# An Antibody Fv Against a Flavobacterial Rieske Domain Protein

The target was a Rieske domain-containing protein from Flavobacteriaceae.

Target sequence: MKKLVFLFAALLVLSCSGDDDQNNPFLPNIAVNFQINLDLPQYNNLRFPGGIFVDRTDGRGIRGVIIYNQNDQQFFAYELSDPNISPSDCSALKVEGTRASSNCGNENLYEIASFGQQIRGEGGNPLLAYRVTKNGNTLNVSN

Starting Fv, with its heavy chain (HC) and light chain (LC) each numbered sequentially: VH: QVQLQESGPGLVKPSETLSLTCTVSGFSISDKVFHWVRQAPGKGLEWLGVIFGNGAKIYNTPFTSRLTISVDTSKNQFSLKLSSVTAADTAVYYCARIVSEDGGHWGQGTLVTVSS VL: EIVLTQSPDFQSVTPKEKVTITCRASQSVRKSLHWYQQKPDQSPKLLIKHASTLVSGIPSRFSGSGSGTDFTLTINSLEAEDAATYYCQQHRYKQHTFGQGTKLEIK

Predicted complex (target, then binder):
Amino acid sequence: MKKLVFLFAALLVLSCSGDDDQNNPFLPNIAVNFQINLDLPQYNNLRFPGGIFVDRTDGRGIRGVIIYNQNDQQFFAYELSDPNISPSDCSALKVEGTRASSNCGNENLYEIASFGQQIRGEGGNPLLAYRVTKNGNTLNVSN
Amino acid sequence: QVQLQESGPGLVKPSETLSLTCTVSGFSISDKVFHWVRQAPGKGLEWLGVIFGNGAKIYNTPFTSRLTISVDTSKNQFSLKLSSVTAADTAVYYCARIVSEDGGHWGQGTLVTVSS
Amino acid sequence: EIVLTQSPDFQSVTPKEKVTITCRASQSVRKSLHWYQQKPDQSPKLLIKHASTLVSGIPSRFSGSGSGTDFTLTINSLEAEDAATYYCQQHRYKQHTFGQGTKLEIK
């Protein structure tokens, strides 16, 4: 409950207009709004708890979006850019299992299964989160 | 062989729009990060902004009202427009990929003079 | 805005001497700092990335050190072709900034 309430409360705070209170000083602000149809074969990884899909479709996030199925009722989405450095060729996150990492001279590692918290490196910002809601077999990802 | 080449008019009248294009050869600009940097005669380097191959961009704050950076991946080009120019915008303009696995790549630069 | 202050602005140097250029950031940029060399009428050239990583093809007499707010570019045995202006750049914050430059001239 605390983690769900925290995430929901964080979204409510950010909903004071996403261009004001939660401006990450490293990443550009972009509009994100898209849908995932879980019935499509490319999203098979998302149909089970612990599943991850990395979406690099143009226009979805700055560098892409990591989508994580925690328990079929709750999904999380994270920006594929290292949240602790301005975007560059080296700052795109590499996803291996539930871990996301980059190396721009400082190896940064994040735990997707723990709300994108940084577990190694410098900076301290967690992965940039996007809102995810599920309606039937459709995920809506937005900020 | 990787090359970046700036092109555009070298002379622009005050209050008009400066327009430059960077043509990239030797690799695709998709999923890459590119910058515009300028240097007024006798002065230091000034970062103008960055664009990603997918069209996402960040502008240097003083330029946000006048600057547009865009990308055309089908032509392997990105471009800069700076509106309402004054003599203070006279500079050599560089396009660049600042950091990559093999270092950085800068265009040769193009001088743009703003004069009546 | 992150201000980068280089020191010195100008230095007249003798070949084969060790040269040190500093860059101080107004806030921590951790290791997200690059060093460039610019010779007259040429484009900037990346020497050092991420504070201390020498770029491939750059002579080993160049080195970089530092983290946080204080950074140093060192040229261990200066050569005549090293006469140039040197710039630091931070890339931690989305608003990238350059230092004002350090001009080296050969005596």
């Amino acid at each position: 409950m605390k983690k769900l309430v925290f995430l929901f409360a964080a979204l409510l705070v950010l909903s004071c207009s996403g261009d004001d209170d939660q401006n990450n000083p490293f990443l550009p602000n972009i509009a994100v709004n898209f849908q995932i149809n879980l019935d499509l074969p490319q999203y098979n990884n998302l149909r089970f708890p612990g599943g991850i899909f990395v979406d690099r479709t143009d226009g979805r996030g700055i560098r892409g979006v990591i989508i994580y199925n925690q328990n079929d009722q709750q999904f999380f989405a994270y920006e594929l850019s290292d949240p602790n450095i301005s975007p560059s060729d080296c700052s795109a996150l590499k996803v291996e299992g539930t871990r996301a990492s980059s190396n721009c001279g400082n190896e940064n590692l994040y735990e997707i299964a723990s709300f994108g918290q940084q577990i190694r490196g410098e900076g301290g910002n967690p992965l940039l989160a996007y809102r995810v809601t599920k309606n039937g077999n459709t995920l809506n990802v937005s900020n | 062989q990787v090359q970046l080449q700036e092109s555009g008019p070298g002379l622009v009248k005050p209050s008009e729009t400066l327009s430059l294009t960077c043509t990239v050869s030797g690799f695709s600009i998709s999923d890459k990060v590119f910058h515009w940097v300028r240097q007024a005669p006798g002065k230091g380097l000034e970062w103008l902004g960055v664009i990603f191959g997918n069209g996402a961009k960040i502008y240097n704050t003083p330029f946000t009202s006048r600057l547009t950076i865009s990308v055309d991946t089908s032509k392997n080009q990105f471009s800069l427009k700076l509106s309402s120019v004054t003599a203070a915008d006279t500079a050599v303009y560089y396009c660049a990929r600042i950091v990559s696995e093999d270092g950085g790549h800068w265009g040769q630069g193009t001088l743009v003079t703003v004069s009546s | 805005e992150i201000v980068l202050t280089q020191s010195p602005d100008f230095q007249s140097v003798t070949p084969k001497e060790k040269v040190t250029i500093t860059c101080r950031a107004s806030q921590s940029v951790r290791k997200s700092l690059h060093w460039y060399q610019q010779k007259p009428d040429q484009s900037p050239k990346l020497l050092i990335k991420h504070a201390s990583t020498l770029v491939s093809g750059i002579p080993s007499r160049f080195s970089g050190s530092g983290s946080g707010t204080d950074f140093t570019l060192t040229i261990n045995s200066l050569e005549a072709e090293d006469a140039a202006t040197y710039y630091c750049q931070q890339h931690r914050y989305k608003q990238h900034t350059f230092g004002q430059g350090t001009k080296l001239e050969i005596k």

All structures and binding changes described here were computed predictions, not laboratory measurements.

## CDR-L3, CDR-L1 and CDR-H3

Round 1 tested LC Lys94→Ser in CDR-L3. The lysine side chain had hydrogen-bonded to the backbone of target Asn24 and Leu27 and lain against Pro25 and Phe26, while its main chain bonded to that of Pro25. The predicted effect on binding was a large impairment. The variant could not be placed reliably on the target, perhaps because serine was too short to reach the same backbone groups.

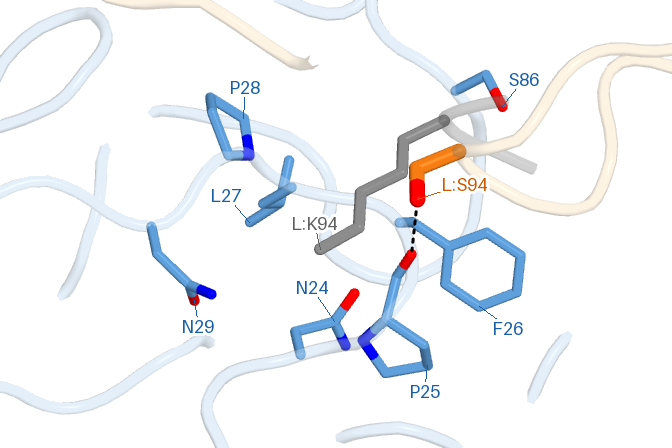
LC Lys94→Ser beside target Asn24 to Asn29, with the old side chain gray, the new one orange and target residues blue. The close-ups each come from a single predicted structure, whose polar contacts are dashed; the discussion ignores those that don't recur across predictions.

Round 2 made LC Ser32→Lys in CDR-L1, where the serine had only grazed target Ile85. The computed verdict on binding was strongly unfavorable. No dependable complex emerged, and there may have been no room here for a long, charged side chain.

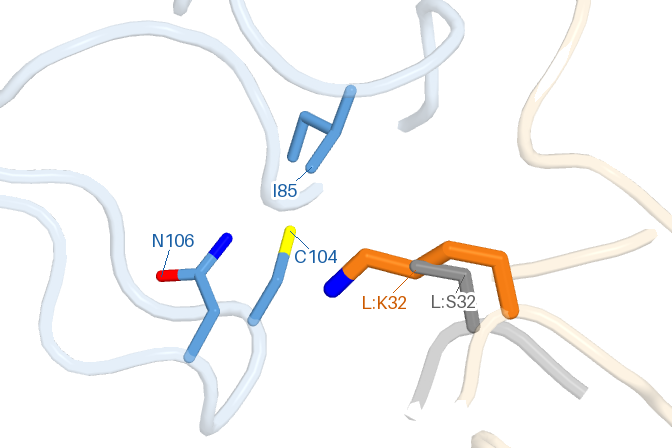
LC Ser32→Lys with target Ile85, Cys104 and Asn106.

Round 3 combined HC Arg97→Lys with LC Lys94→Pro. The CDR-H3 arginine had formed a salt bridge with target Asp89, and the lysine had held the target loop from Asn24 to Leu27. In the prediction, the variant looked like a far worse binder than the reference, the best design so far. Its position on the target was uncertain. Proline lacks hydrogen-bond donors, and lysine cannot copy arginine's salt-bridge geometry, but the loss could not be assigned to either edit.

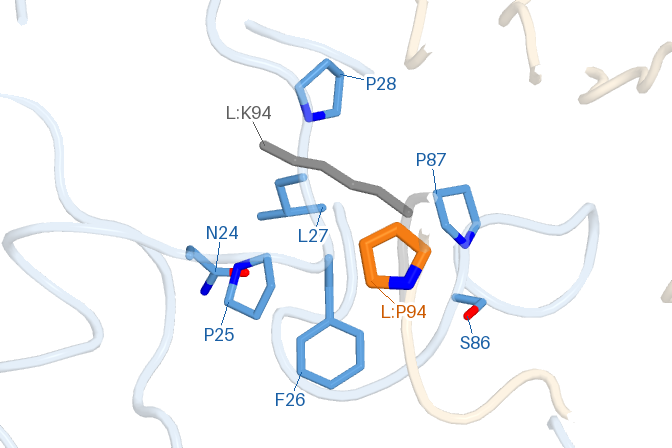
LC Lys94→Pro with target Asn24 to Pro28, Ser86 and Pro87.

Round 4 tried LC Lys94→Glu, reversing the charge that faced the backbone of target Asn24 and Leu27. Predicted affinity was greatly reduced. The new contacts were unresolved, but a carboxylate cannot donate hydrogen bonds to backbone carbonyls and probably repelled them.

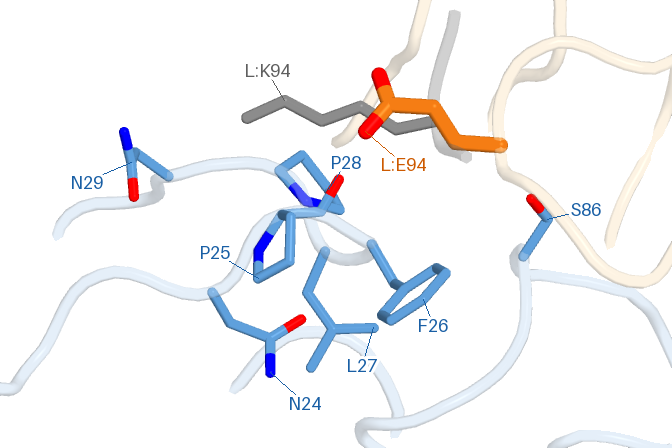
LC Lys94→Glu with target Asn24 to Asn29 and Ser86.

Round 5, LC Lys94→Asn, offered the same target loop a neutral amide. For modelled binding, the edit was harmful, though less so than serine or glutamate. It gave no trustworthy pose. Asparagine can donate hydrogen bonds but presumably lacked the reach or charge of lysine.

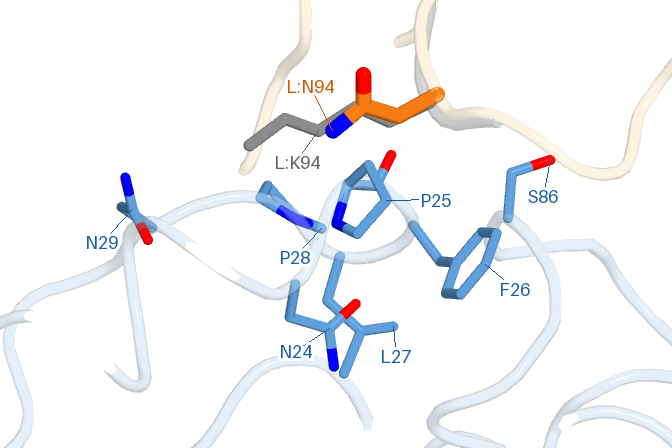
LC Lys94→Asn with target Asn24 to Asn29 and Ser86.

## Across the light-chain face

Round 6 made LC Lys31→Asp in CDR-L1, where the lysine had brushed target Gly105 and Glu122. With this edit, the Fv was predicted to bind far less tightly. No clear binding mode remained. Such light contacts hardly explained the loss, although an acid near target Glu122 may have turned attraction into repulsion.

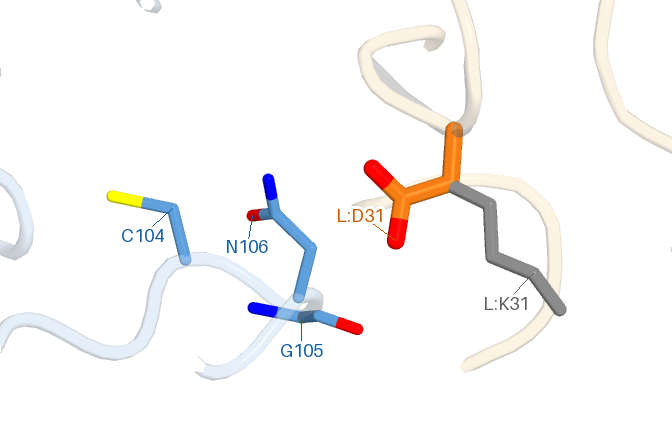
LC Lys31→Asp, laid onto the reference pose, with target Cys104, Gly105 and Asn106.

Round 7 tested LC Arg92→Gly in CDR-L3. The arginine had rested on target Phe26 and shared a main-chain hydrogen bond with Ser86. The prediction was impaired binding. The complex was poorly defined, plausibly because glycine gave up the packing and loosened the loop.

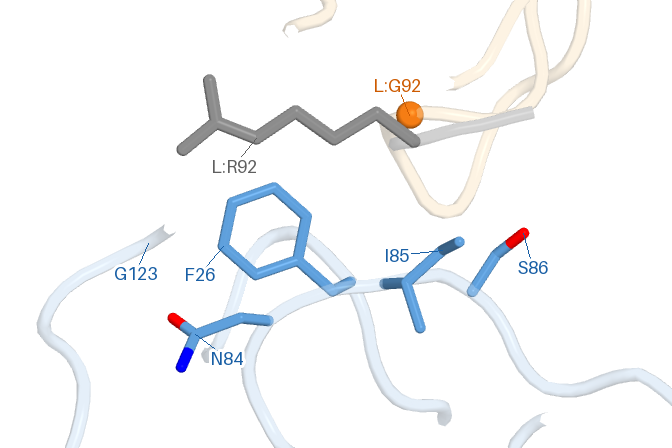
LC Arg92→Gly, laid onto the reference pose, with target Phe26 and Asn84 to Ser86.

Round 8 made LC His50→Met in CDR-L2. The histidine had hydrogen-bonded to the backbone of target Cys104 and packed against Cys104 and Gly105. Evaluated for predicted binding, the edit was strongly unfavorable. The variant found no settled position, suggesting that a flexible, nonpolar chain could not replace the polar ring.

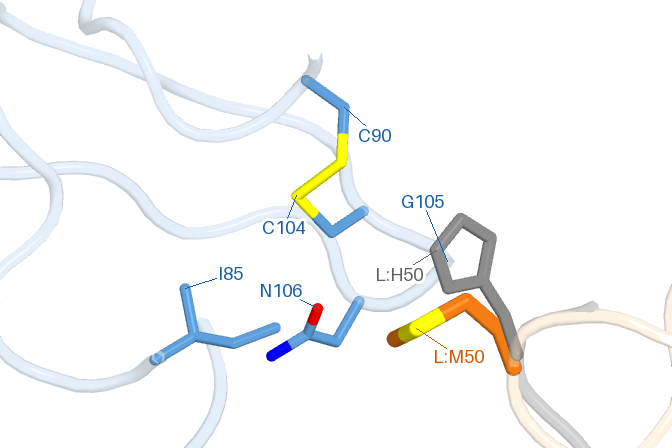
LC His50→Met, laid onto the reference pose, with target Ile85, Cys90 and Cys104 to Asn106.

Round 9, LC His50→Leu, put a branched side chain in place of the same contact with target Cys104 and Gly105. The modelled variant looked like a worse binder than the reference, by a smaller margin than with methionine. Its placement was too uncertain to explain that difference. Neither replacement could supply histidine's hydrogen bond, their likely shared weakness.

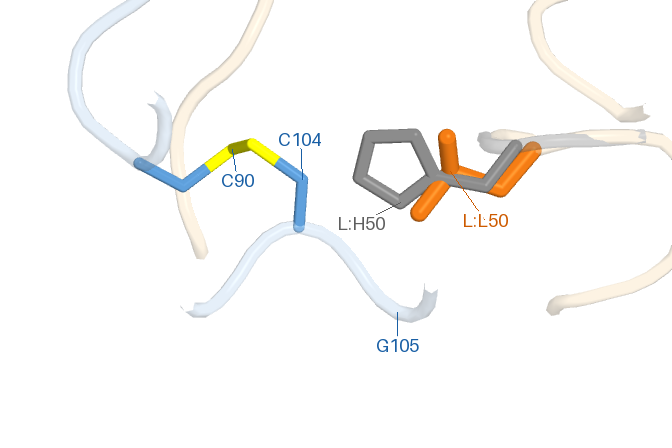
LC His50→Leu with target Cys90, Cys104 and Gly105.

Round 10 tried LC Lys94→Gln, presenting a longer amide to the backbone of target Asn24 and Leu27. Computed affinity was reduced. No reliable contacts could be read, but the result suggested that a neutral donor of nearly lysine's length was insufficient.

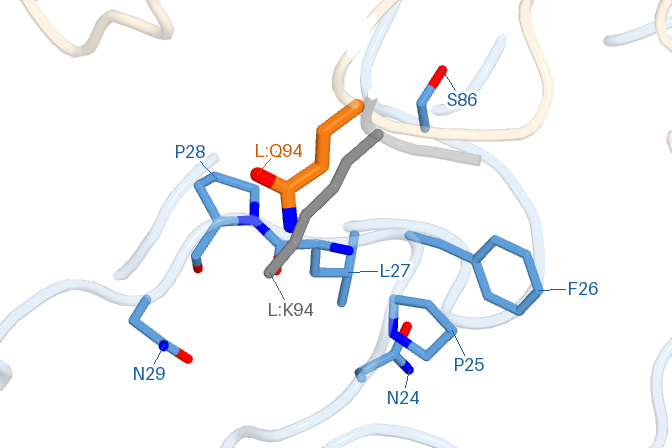
LC Lys94→Gln with target Asn24 to Asn29 and Ser86.

## CDR-H1 and CDR-L3

Round 11 made HC Phe34→Leu at a CDR-H1 position with no persistent target contact. For predicted binding, the edit was beneficial, and the variant replaced the starting design as the reference. Leucine made no lasting contact either, so the interface did not explain the gain. Altered packing within the heavy domain may have helped seat neighboring HC Val33.

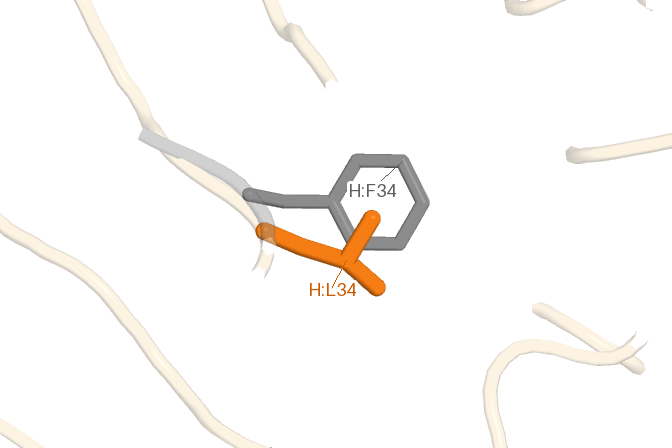
HC Phe34→Leu, with no target residue close enough to be drawn.

Round 12 repeated LC Lys94→Gln on the new reference, where the lysine still gripped target Asn24 to Leu27. With glutamine, the Fv was expected to bind much less tightly. Again it had no well-defined pose, so the heavy-chain edit had apparently not relieved the need for lysine.

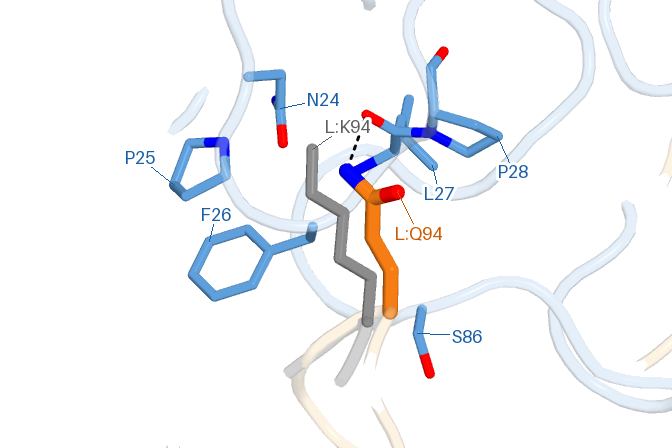
LC Lys94→Gln with target Asn24 to Pro28 and Ser86.

Round 13 tested LC His91→Gly in CDR-L3, where the histidine had bonded to target Ser86 through its main chain. The predicted effect was an improvement, and the edit was carried forward. Glycine only skimmed target Ile85 and Ser86, but LC Arg30 gained a salt bridge with target Glu122, and LC Arg92 gained a hydrogen bond to the backbone of target Asn84. Removing the ring probably let nearby residues settle against the target.

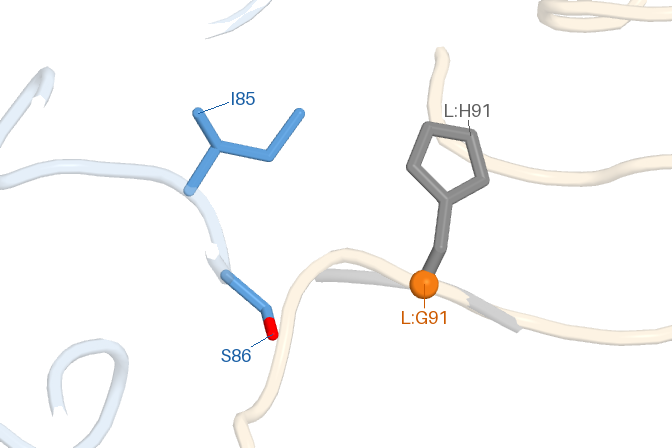
LC His91→Gly with target Ile85 and Ser86.

## CDR-H2 and the light-chain loops

Round 14 paired HC Ala56→Val in CDR-H2 with LC Arg30→Gly in CDR-L1. The alanine had scarcely reached target Ile30, whereas the arginine had engaged target Glu122 through packing, a salt bridge and a hydrogen bond to its backbone. The computed call on binding was favorable, and both edits entered the reference. Valine now packed against target Ile62, while glycine kept only a faint contact with Glu122. The added hydrophobic contact may have outweighed the lost polar ones, but neither edit was tested alone.

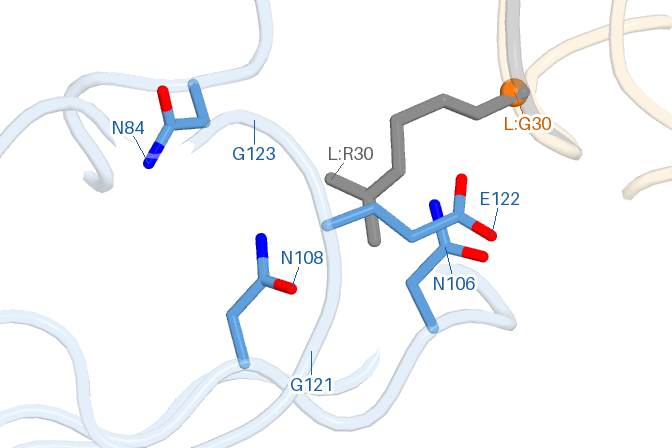
LC Arg30→Gly with target Asn84, Asn106, Asn108 and Gly121 to Gly123.

Round 15 made LC Arg92→Ile. By then the arginine lay on target Phe26, hydrogen-bonded to the backbone of Asn84 and kept its main-chain bond with Ser86. The variant was predicted to be a far worse binder than the reference. Isoleucine preserved the Phe26 and Ser86 contacts and added packing on target Ile85, but lost the bond to Asn84. Together with the glycine result, this suggested that the site needed arginine's long chain and charged tip, for which nonpolar contact was no substitute.

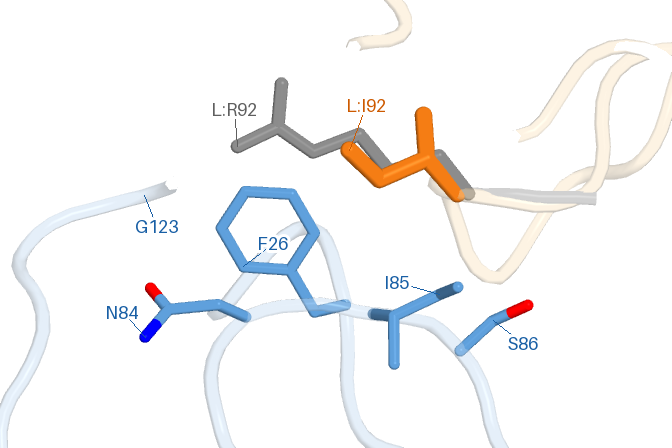
LC Arg92→Ile with target Phe26, Asn84 to Ser86 and Gly123.

## The heavy chain against target Pro87 to Asp89

Round 16 tried HC Val33→Arg in CDR-H1. The valine had sat against target Ser88, with its backbone hydrogen-bonded to Asp89. Predicted affinity fell sharply. The variant had no convincing placement, and despite the nearby acid, arginine was probably too bulky for so close an approach.

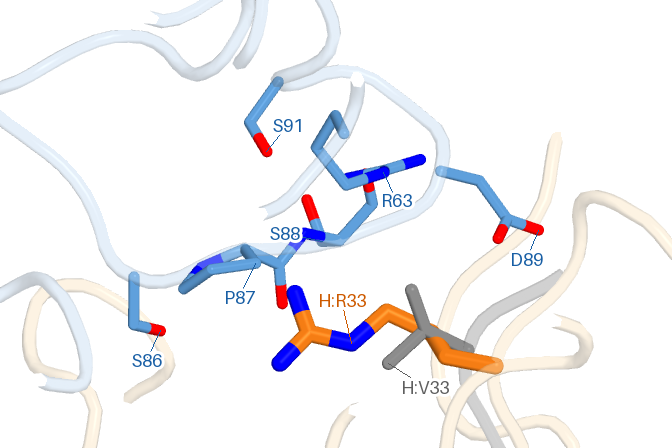
HC Val33→Arg, laid onto the reference pose, with target Arg63 and Ser86 to Asp89.

Round 17 made HC Phe52→Leu in CDR-H2, where the ring had touched target Ile62, Arg63 and Pro87. For modelled binding, the edit was beneficial, and it was kept. Leucine retained the packing on Arg63 and Pro87 but not Ile62, and HC Ile58 newly reached target Pro87. The smaller side chain likely let the loop fit more closely around that proline.

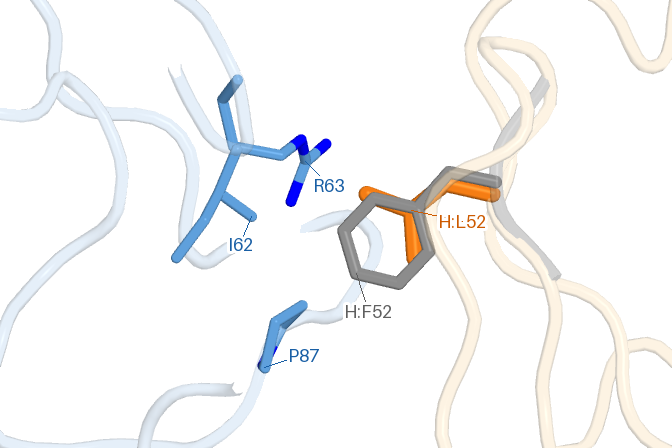
HC Phe52→Leu with target Ile62, Arg63 and Pro87.

## The whole interface

The best design came from round 17 and carried HC Phe34→Leu, Phe52→Leu and Ala56→Val, together with LC Arg30→Gly and His91→Gly. Its predicted binding was far better than that of the starting Fv, and its interface was modelled with confidence.

Final sequence: VH: QVQLQESGPGLVKPSETLSLTCTVSGFSISDKVLHWVRQAPGKGLEWLGVILGNGVKIYNTPFTSRLTISVDTSKNQFSLKLSSVTAADTAVYYCARIVSEDGGHWGQGTLVTVSS VL: EIVLTQSPDFQSVTPKEKVTITCRASQSVGKSLHWYQQKPDQSPKLLIKHASTLVSGIPSRFSGSGSGTDFTLTINSLEAEDAATYYCQQGRYKQHTFGQGTKLEIK

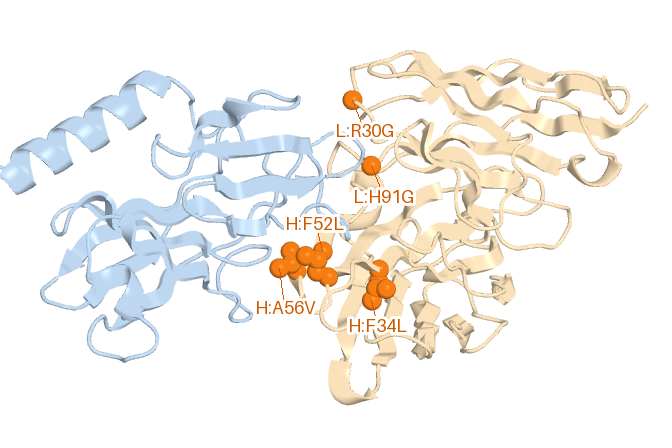
The final complex, with the target pale blue, the binder pale orange and side chains that differ from the start as orange spheres.

The target presented a surface of loops, and the predictions favored polar light-chain side chains that could reach their backbone. LC Lys94 served the target stretch from Pro25 to Leu27, LC Arg92 reached target Asn84 while covering Phe26, and LC His50 met target Cys104. Every replacement tried at these positions lowered predicted binding. LC Tyr93 on target Pro25 and Phe26, LC His96 on Ser86, HC Asn54 on the Ile62 backbone and the HC Arg97 salt bridge with Asp89 also persisted, although none was tested by itself.

In the heavy chain, the predictions favored moderately sized aliphatic residues: HC Val33, Leu52 and Ile58 around target Pro87, and HC Leu34 behind the contact surface. HC Val56 against target Ile62 fitted this pattern, but was supported only jointly with LC Gly30. Small residues were preferred near target Ile85, with glycine at LC position 91 and serine at LC position 32. The changes to avoid, by these predictions, were long cationic side chains at LC position 32 or HC position 33, an acid at LC position 31 or 94, and any trade of the hydrogen bonds from LC His50, Arg92 or Lys94 for nonpolar bulk.